# Side-chain changes in a minibinder against a PWI domain-containing protein

The target is the PWI domain-containing protein from Rodentolepis nana.

Target sequence: MLTGSIITLTPKARQELEKWCVNKLSAFQTGNVDIPTLISVLCDMEEDQDVLECIESSFGKSQRVSNFSKAFVEKRANLMGATA

Starting binder: SSKEREAFIDFLREIIKELEEFAKEVSSRKEAREKLKEFSKSSRFNDFLTEFREFREEMTEIIREAIENQKDPRIKLALFMLYNMLNQAAASQ

The predicted pose of the binder on its target:
């Protein structure tokens, strides 16, 4: 994968991140949100601010959204460190 | 009609292409998000939604496919934000 712009997850790390997202989002009231598409987009985001904006675009602003955004960034960083 | 559906699809694909080209020209994520917000409130966009309301499901599906095929994260996010705005607009009818 191209590394010139920022973040590349291995296929295994991406799969783990996606599974983690499925589990975490099961507690949300999803309404009209397309959860599979949201997860796919989140896993492709390269910047922390983009992750937050993506989640806020889907669920609005709330403490739950802020908490999930931080957790996602931490999880992604851990998975990237493990694959280094 | 079949002709109306084709005109709608062509117009939608042109809008998506304009957004993709715009996202490539913008050097700042803040600027891109501000412009998308302005577009979503524009009369052009809202008139389009009203005029083609019967094709809203096809519209969301075409945009979803564009998101899935897009490899540039900045453009993918912009398309996804539009996708969410369309879904929110449909739900508030």
């Amino acid at each position: 994968m191209l590394t010139g712009s920022i973040i590349t997850l291995t296929p295994k790390a991406r799969q783990e991140l996606e599974k983690w997202c499925v589990n975490k989002l099961s507690a949300f009231q999803t309404g009209n949100v397309d959860i599979p598409t949201l997860i796919s987009v989140l896993c492709d985001m390269e910047e922390d601010q983009d992750v937050l904006e993506c989640i806020e675009s889907s669920f609005g602003k709330s403490q739950r959204v802020s908490n999930f955004s931080k957790a996602f960034v931490e999880k992604r960083a851990n998975l990237m460190g493990a694959t280094a | 009609s079949s002709k109306e559906r084709e005109a709608f699809i062509d117009f939608l694909r042109e809008i998506i292409k304009e957004l993709e080209e715009f996202a490539k020209e913008v050097s700042s994520r803040k600027e891109a998000r501000e412009k998308l917000k302005e577009f979503s409130k524009s009369s052009r966009f809202n008139d389009f939604l009203t005029e083609f309301r019967e094709f809203r499901e096809e519209m969301t599906e075409i945009i979803r496919e564009a998101i899935e095929n897009q490899k540039d994260p900045r453009i993918k996010l912009a398309l996804f934000m539009l996708y969410n705005m369309l879904n929110q607009a449909a739900a508030s009818q």

Nothing here is measured experimentally; structures and binding effects alike are computational predictions.

## Ile67→Tyr and Ala91→Arg

Binder Ile67 grazes target Thr37 and Val41, while binder Ala91 rests against target Asn32. With tyrosine and arginine in their places, the candidate is predicted to bind much more weakly than the starting design, which remains the incumbent. The tyrosine packs against Thr37 and Val41 and the arginine keeps Asn32, but binder Lys76 loses Val41. Crowding is possible, though the contacts offer no clear explanation.

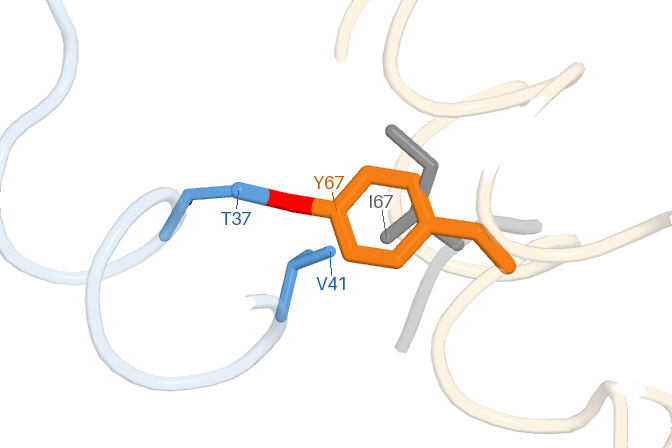
Ile67→Tyr beside target Thr37 and Val41, with the old side chain gray, the new one orange and target residues blue. The close-ups each come from a single predicted structure, whose polar contacts are dashed; the description keeps to bonds found in a majority of the models.

## Phe80→Val and Asn87→Thr

Binder Phe80, on helix 5, sits among target Thr37, Leu38, Val41 and Cys54; Asn87 only brushes target Asn32. These changes are expected to reduce affinity sharply and are dropped. Valine reaches only Val41, and threonine makes no lasting contact. Uncovering the largely nonpolar patch beneath the ring is probably the main cost.

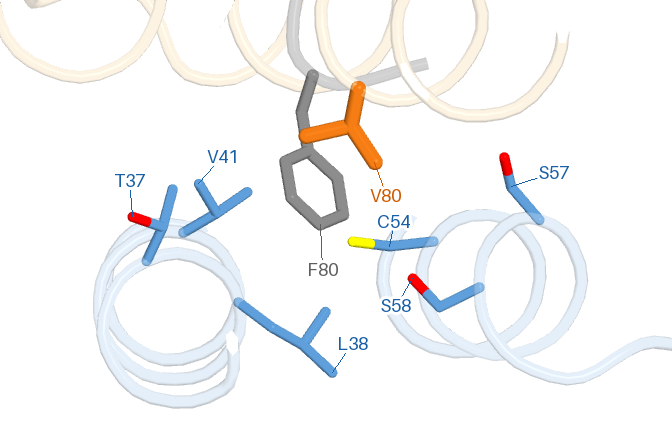
Phe80→Val with target Thr37, Leu38, Val41 and Cys54.

## Arg33→Glu and Phe80→Tyr

Binder Arg33 forms a salt bridge with target Glu53, and Phe80 covers the nonpolar patch. By the model, this candidate is more likely to bind, and it becomes the incumbent. Tyrosine preserves the ring's packing and adds a hydrogen bond to target Ser58, while binder Asn84 gains one to the backbone of target Ser57. The glutamate puts like charges together at Glu53, so the tyrosine may be compensating, but neither change is tested alone.

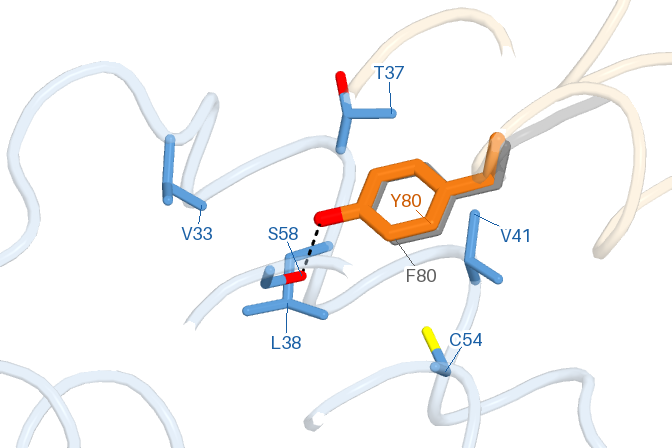
Phe80→Tyr with target Thr37, Leu38, Val41, Cys54 and Ser58.

## Arg64→Glu and Tyr80→Lys

Binder Arg64 pairs with target Asp34, and Tyr80 spans the patch and target Ser58. The model makes this candidate far less likely to bind, so the incumbent stays. No reliable bound arrangement emerges. Repulsion from Asp34 and a charge forced onto a nonpolar surface are both plausible causes.

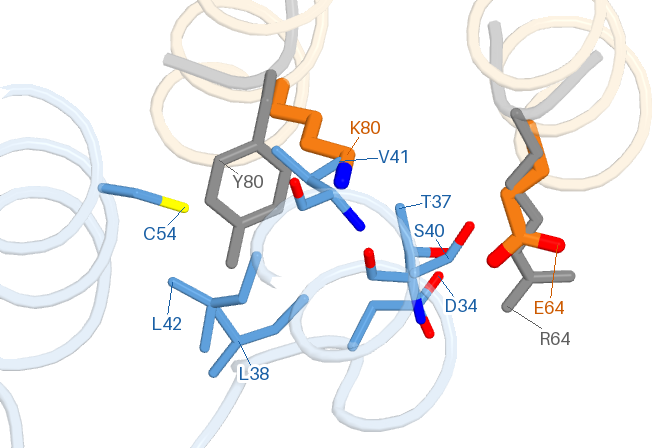
Tyr80→Lys and Arg64→Glu laid onto the earlier design's pose, near target Asp34, Thr37, Leu38, Val41 and Cys54.

## Glu68→Leu

Binder Glu68, on helix 4, has no persistent contact with the target. Leucine here is expected to reduce affinity and is not kept. It just reaches target Ser40, while binder Gln88 loses its hydrogen bond to the target's Ser57 backbone. The added hydrophobic surface apparently finds little to cover.

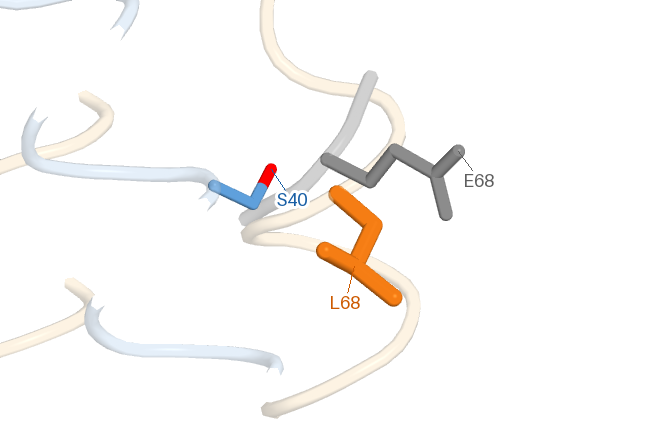
Glu68→Leu near target Ser40.

## Asn87→His

Binder Asn87 lies at the fringe, lightly touching target Asn32. The histidine candidate is predicted to bind more weakly, so asparagine stays. The ring engages Asn32 no better, and binder Gln88 again loses its bond to the target backbone, suggesting an indirect cost.

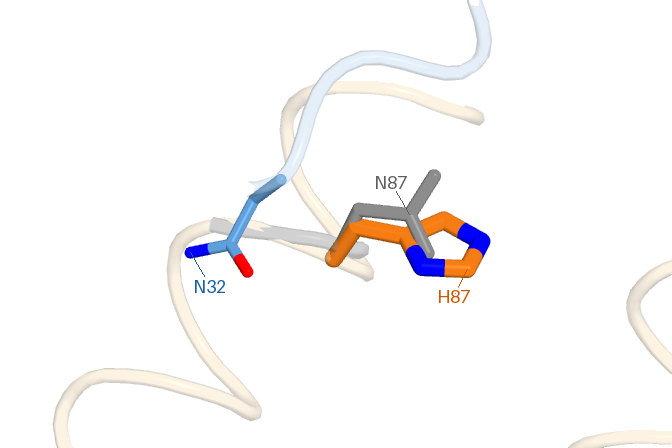
Asn87→His near target Asn32.

## Lys41→Arg and Pro73→Asn

Binder Lys41 has no stable target partner, whereas Pro73 leans on target Glu46. Binding becomes less likely, by the model, and both changes are discarded. The arginine remains unengaged. The asparagine bonds to the backbone of target Asp44 and meets Met45, but binder Lys76 and Leu77 lose their respective packing on those residues, and binder Arg64 loses its salt bridge. Those losses may outweigh the gain.

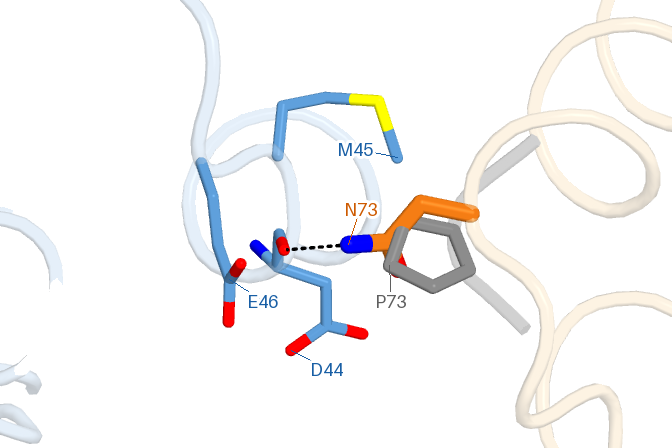
Pro73→Asn with target Asp44, Met45 and Glu46.

## Lys76→Arg and Gln88→Lys

Binder Lys76 lies along target Val41, Asp44 and Met45, forming a salt bridge with Asp44; Gln88 bonds to the target's Ser57 backbone. Weaker binding is predicted, and the incumbent holds. The salt bridge and backbone bond both survive, and arginine adds a hydrogen bond to target Ser40. It gives up the lysine's packing, however, so charge alone may not suffice.

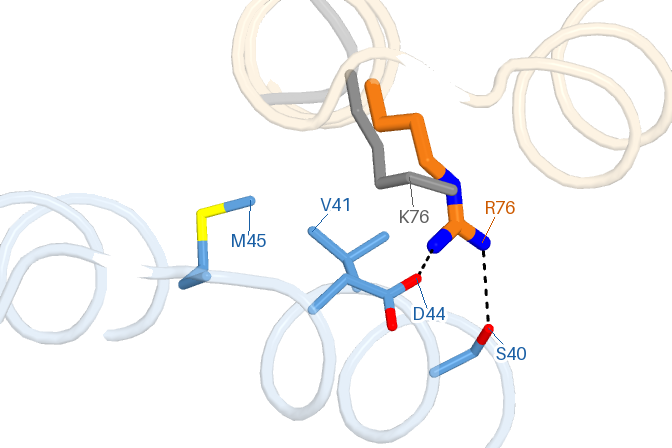
Lys76→Arg with target Ser40, Val41, Asp44 and Met45.

## Lys76→Ala and Gln88→Glu

The same binder residues, anchored at target Asp44 and Ser57, now become alanine and glutamate. This pair is expected to reduce affinity and is set aside. Alanine is too short to hold any contact, and glutamate only skims target Asn32, probably because it lacks the amide donor for the backbone bond. Binder Asn84 also loses target Ser58.

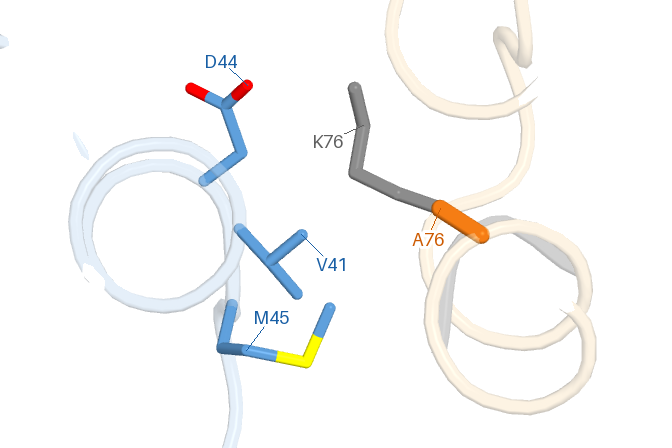
Lys76→Ala with target Val41, Asp44 and Met45.

## Arg64→Lys and Lys76→Leu

Binder Arg64 and Lys76 form salt bridges with target Asp34 and Asp44, respectively. The candidate is predicted to bind far more weakly and goes no further. The new lysine still pairs with Asp34, and leucine retains the packing on target Val41, Asp44 and Met45. The missing charge beside Asp44 is a likely contributor, though the contacts do not explain why this fares worse than the alanine candidate.

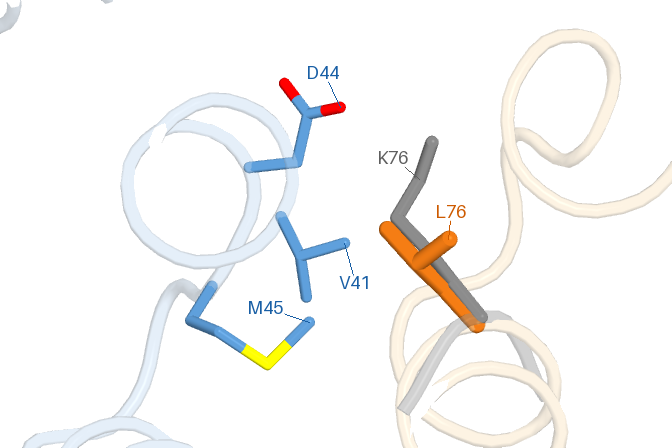
Lys76→Leu with target Val41, Asp44 and Met45.

## Ile67→Phe and Tyr83→Met

Binder Ile67 sits loosely by target Thr37 and Val41; Tyr83 hydrogen-bonds to target Asp34 and packs against it and Thr37. By the model, the result is less likely to bind, leaving the incumbent in place. Phenylalanine settles on target Thr37, Ser40 and Val41, but binder Lys76 loses packing, as it did with tyrosine at 67. Methionine keeps only the packing on Asp34. Either change could be responsible.

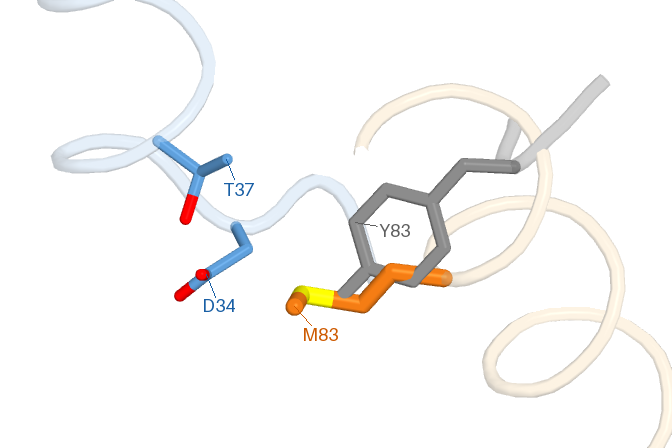
Tyr83→Met with target Asp34 and Thr37.

## Leu77→Ile and Asn84→Arg

Binder Leu77 contacts target Met45, Asp50 and Cys54, and Asn84 hydrogen-bonds to target Ser57 and Ser58. A large reduction in affinity is expected, and neither change is kept. The binder cannot be placed with confidence. Arginine may be too long for the serine site, and the β-branched isoleucine may also fit poorly.

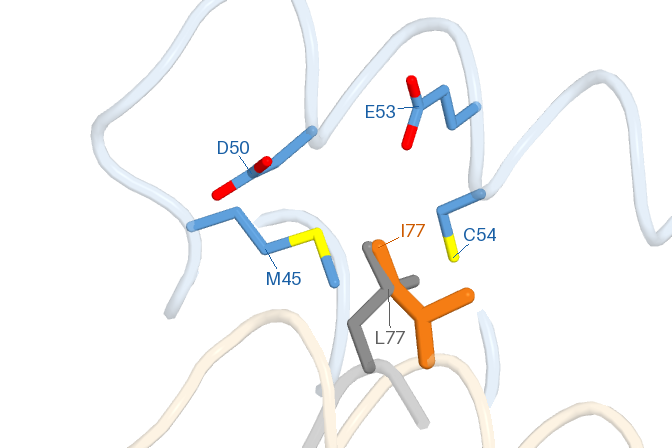
Leu77→Ile with target Met45, Asp50, Glu53 and Cys54.

## Tyr83→Arg and Ala91→Val

Binder Tyr83 engages target Asp34 and Thr37, while Ala91 now only grazes target Asn32. This candidate is much less likely to bind, by the model, and is dropped. Arginine makes a salt bridge with Asp34 but leaves Thr37, valine adds no packing, and binder Gln88 loses its backbone partner. An ion pair seems a poor substitute for the ring's fit.

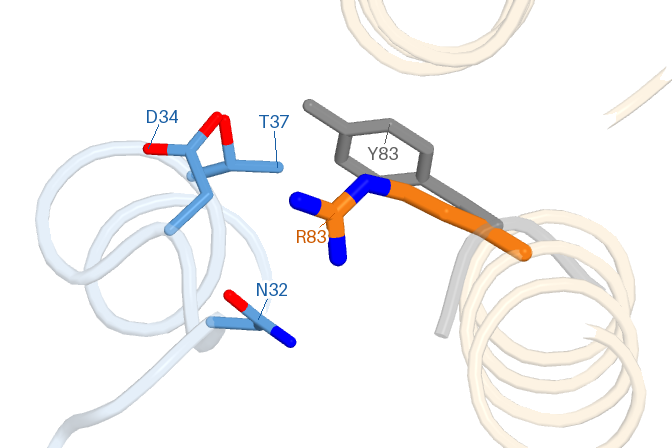
Tyr83→Arg with target Asn32, Asp34 and Thr37.

## Tyr83→His

Here binder Tyr83, the partner of target Asp34 and Thr37, changes alone. The prediction is weaker binding, so tyrosine remains. Histidine keeps a hydrogen bond to Asp34 without the packing, and binder Asn84 loses target Ser58. Every replacement at 83 gives up Thr37, which suggests that the larger ring matters.

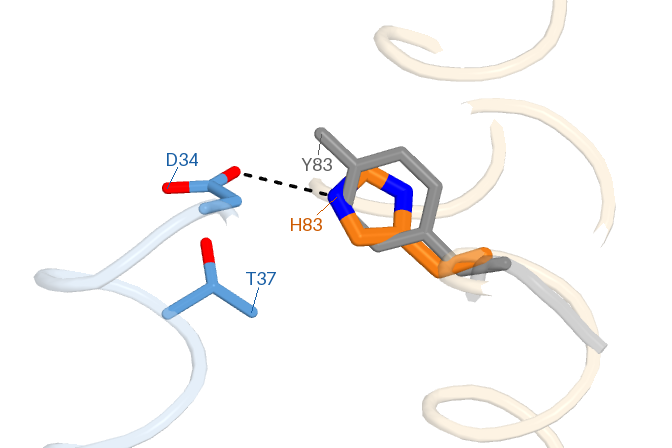
Tyr83→His with target Asp34 and Thr37.

## Pro73→Leu

Binder Pro73 touches a target loop at Glu46. Leucine is expected to enhance affinity, and this candidate becomes the incumbent. The longer side chain lies across target Asp44, Met45 and Glu46. Binder Lys76 cedes some packing, but broader nonpolar coverage of the loop, which asparagine did not supply, probably repays it.

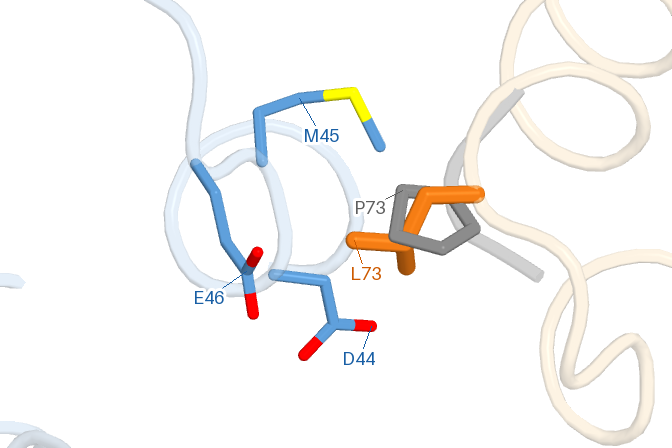
Pro73→Leu with target Asp44, Met45 and Glu46.

## Leu77→Lys and Tyr80→Phe

Binder Leu77 now rests on target Asp50 and Cys54, and Tyr80 fills the patch while bonding to target Ser58. The candidate is predicted to bind more tightly, and both changes carry forward. Lysine keeps the leucine's packing and adds salt bridges to target Asp50 and Glu53. Phenylalanine covers the same patch without the hydrogen bond. Charge pairing plausibly helps, though the two effects are not separated.

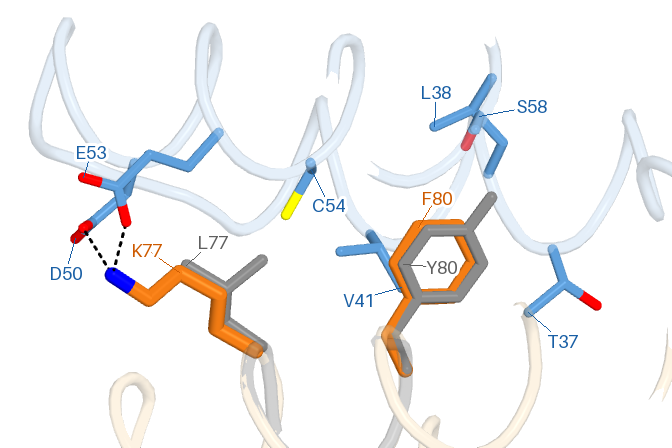
Tyr80→Phe and Leu77→Lys with target Thr37, Leu38, Val41, Asp50, Glu53, Cys54 and Ser58.

## Asn84→Val

The amide of binder Asn84 hydrogen-bonds to target Ser57 and Ser58. With valine, much weaker binding is predicted, and the incumbent stands. Valine touches Ser57 but can make neither bond, which likely accounts for the loss.

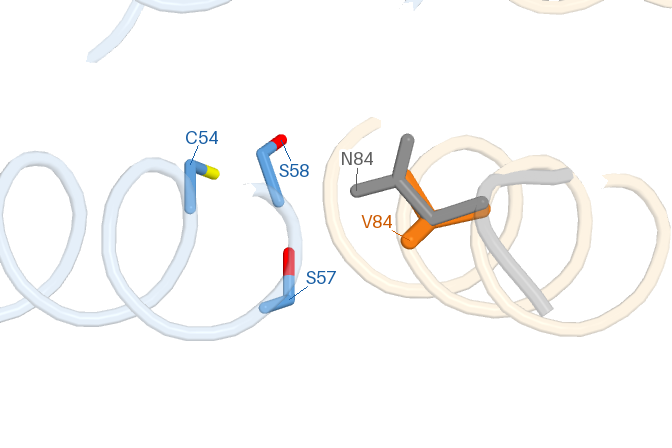
Asn84→Val with target Cys54, Ser57 and Ser58.

## The final design and what the target favors

The best design carries Arg33→Glu, Pro73→Leu and Leu77→Lys, with Phe80 restored. It is predicted to bind far more tightly than the starting design, through a confidently modelled interface.

Final binder: SSKEREAFIDFLREIIKELEEFAKEVSSRKEAEEKLKEFSKSSRFNDFLTEFREFREEMTEIIREAIENQKDLRIKKALFMLYNMLNQAAASQ

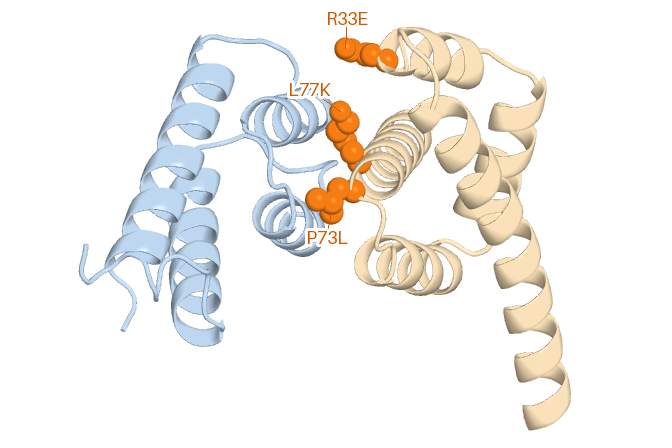
The final complex, with the target pale blue, the binder pale orange and side chains that differ from the start as orange spheres.

The predictions favor an interface carried by binder helix 5. Position 80 suits an aromatic ring over target Thr37, Leu38, Val41 and Cys54. Position 83 suits tyrosine against target Asp34 and Thr37, and 84 suits asparagine bonded to target Ser57 and Ser58. Along the target's acidic stretch, the model prefers leucine at binder position 73 and lysines at 76 and 77, which both pack and pair with carboxylates. Binder Arg64 and Gln88 appear to add support at target Asp34 and the Ser57 backbone.

Single changes argue against binder Val84, His83, Leu68 and His87. Paired changes, with less certainty, argue against a small or charged residue at 80, an aromatic ring at 67, and any replacement at 76 that sacrifices either packing or positive charge.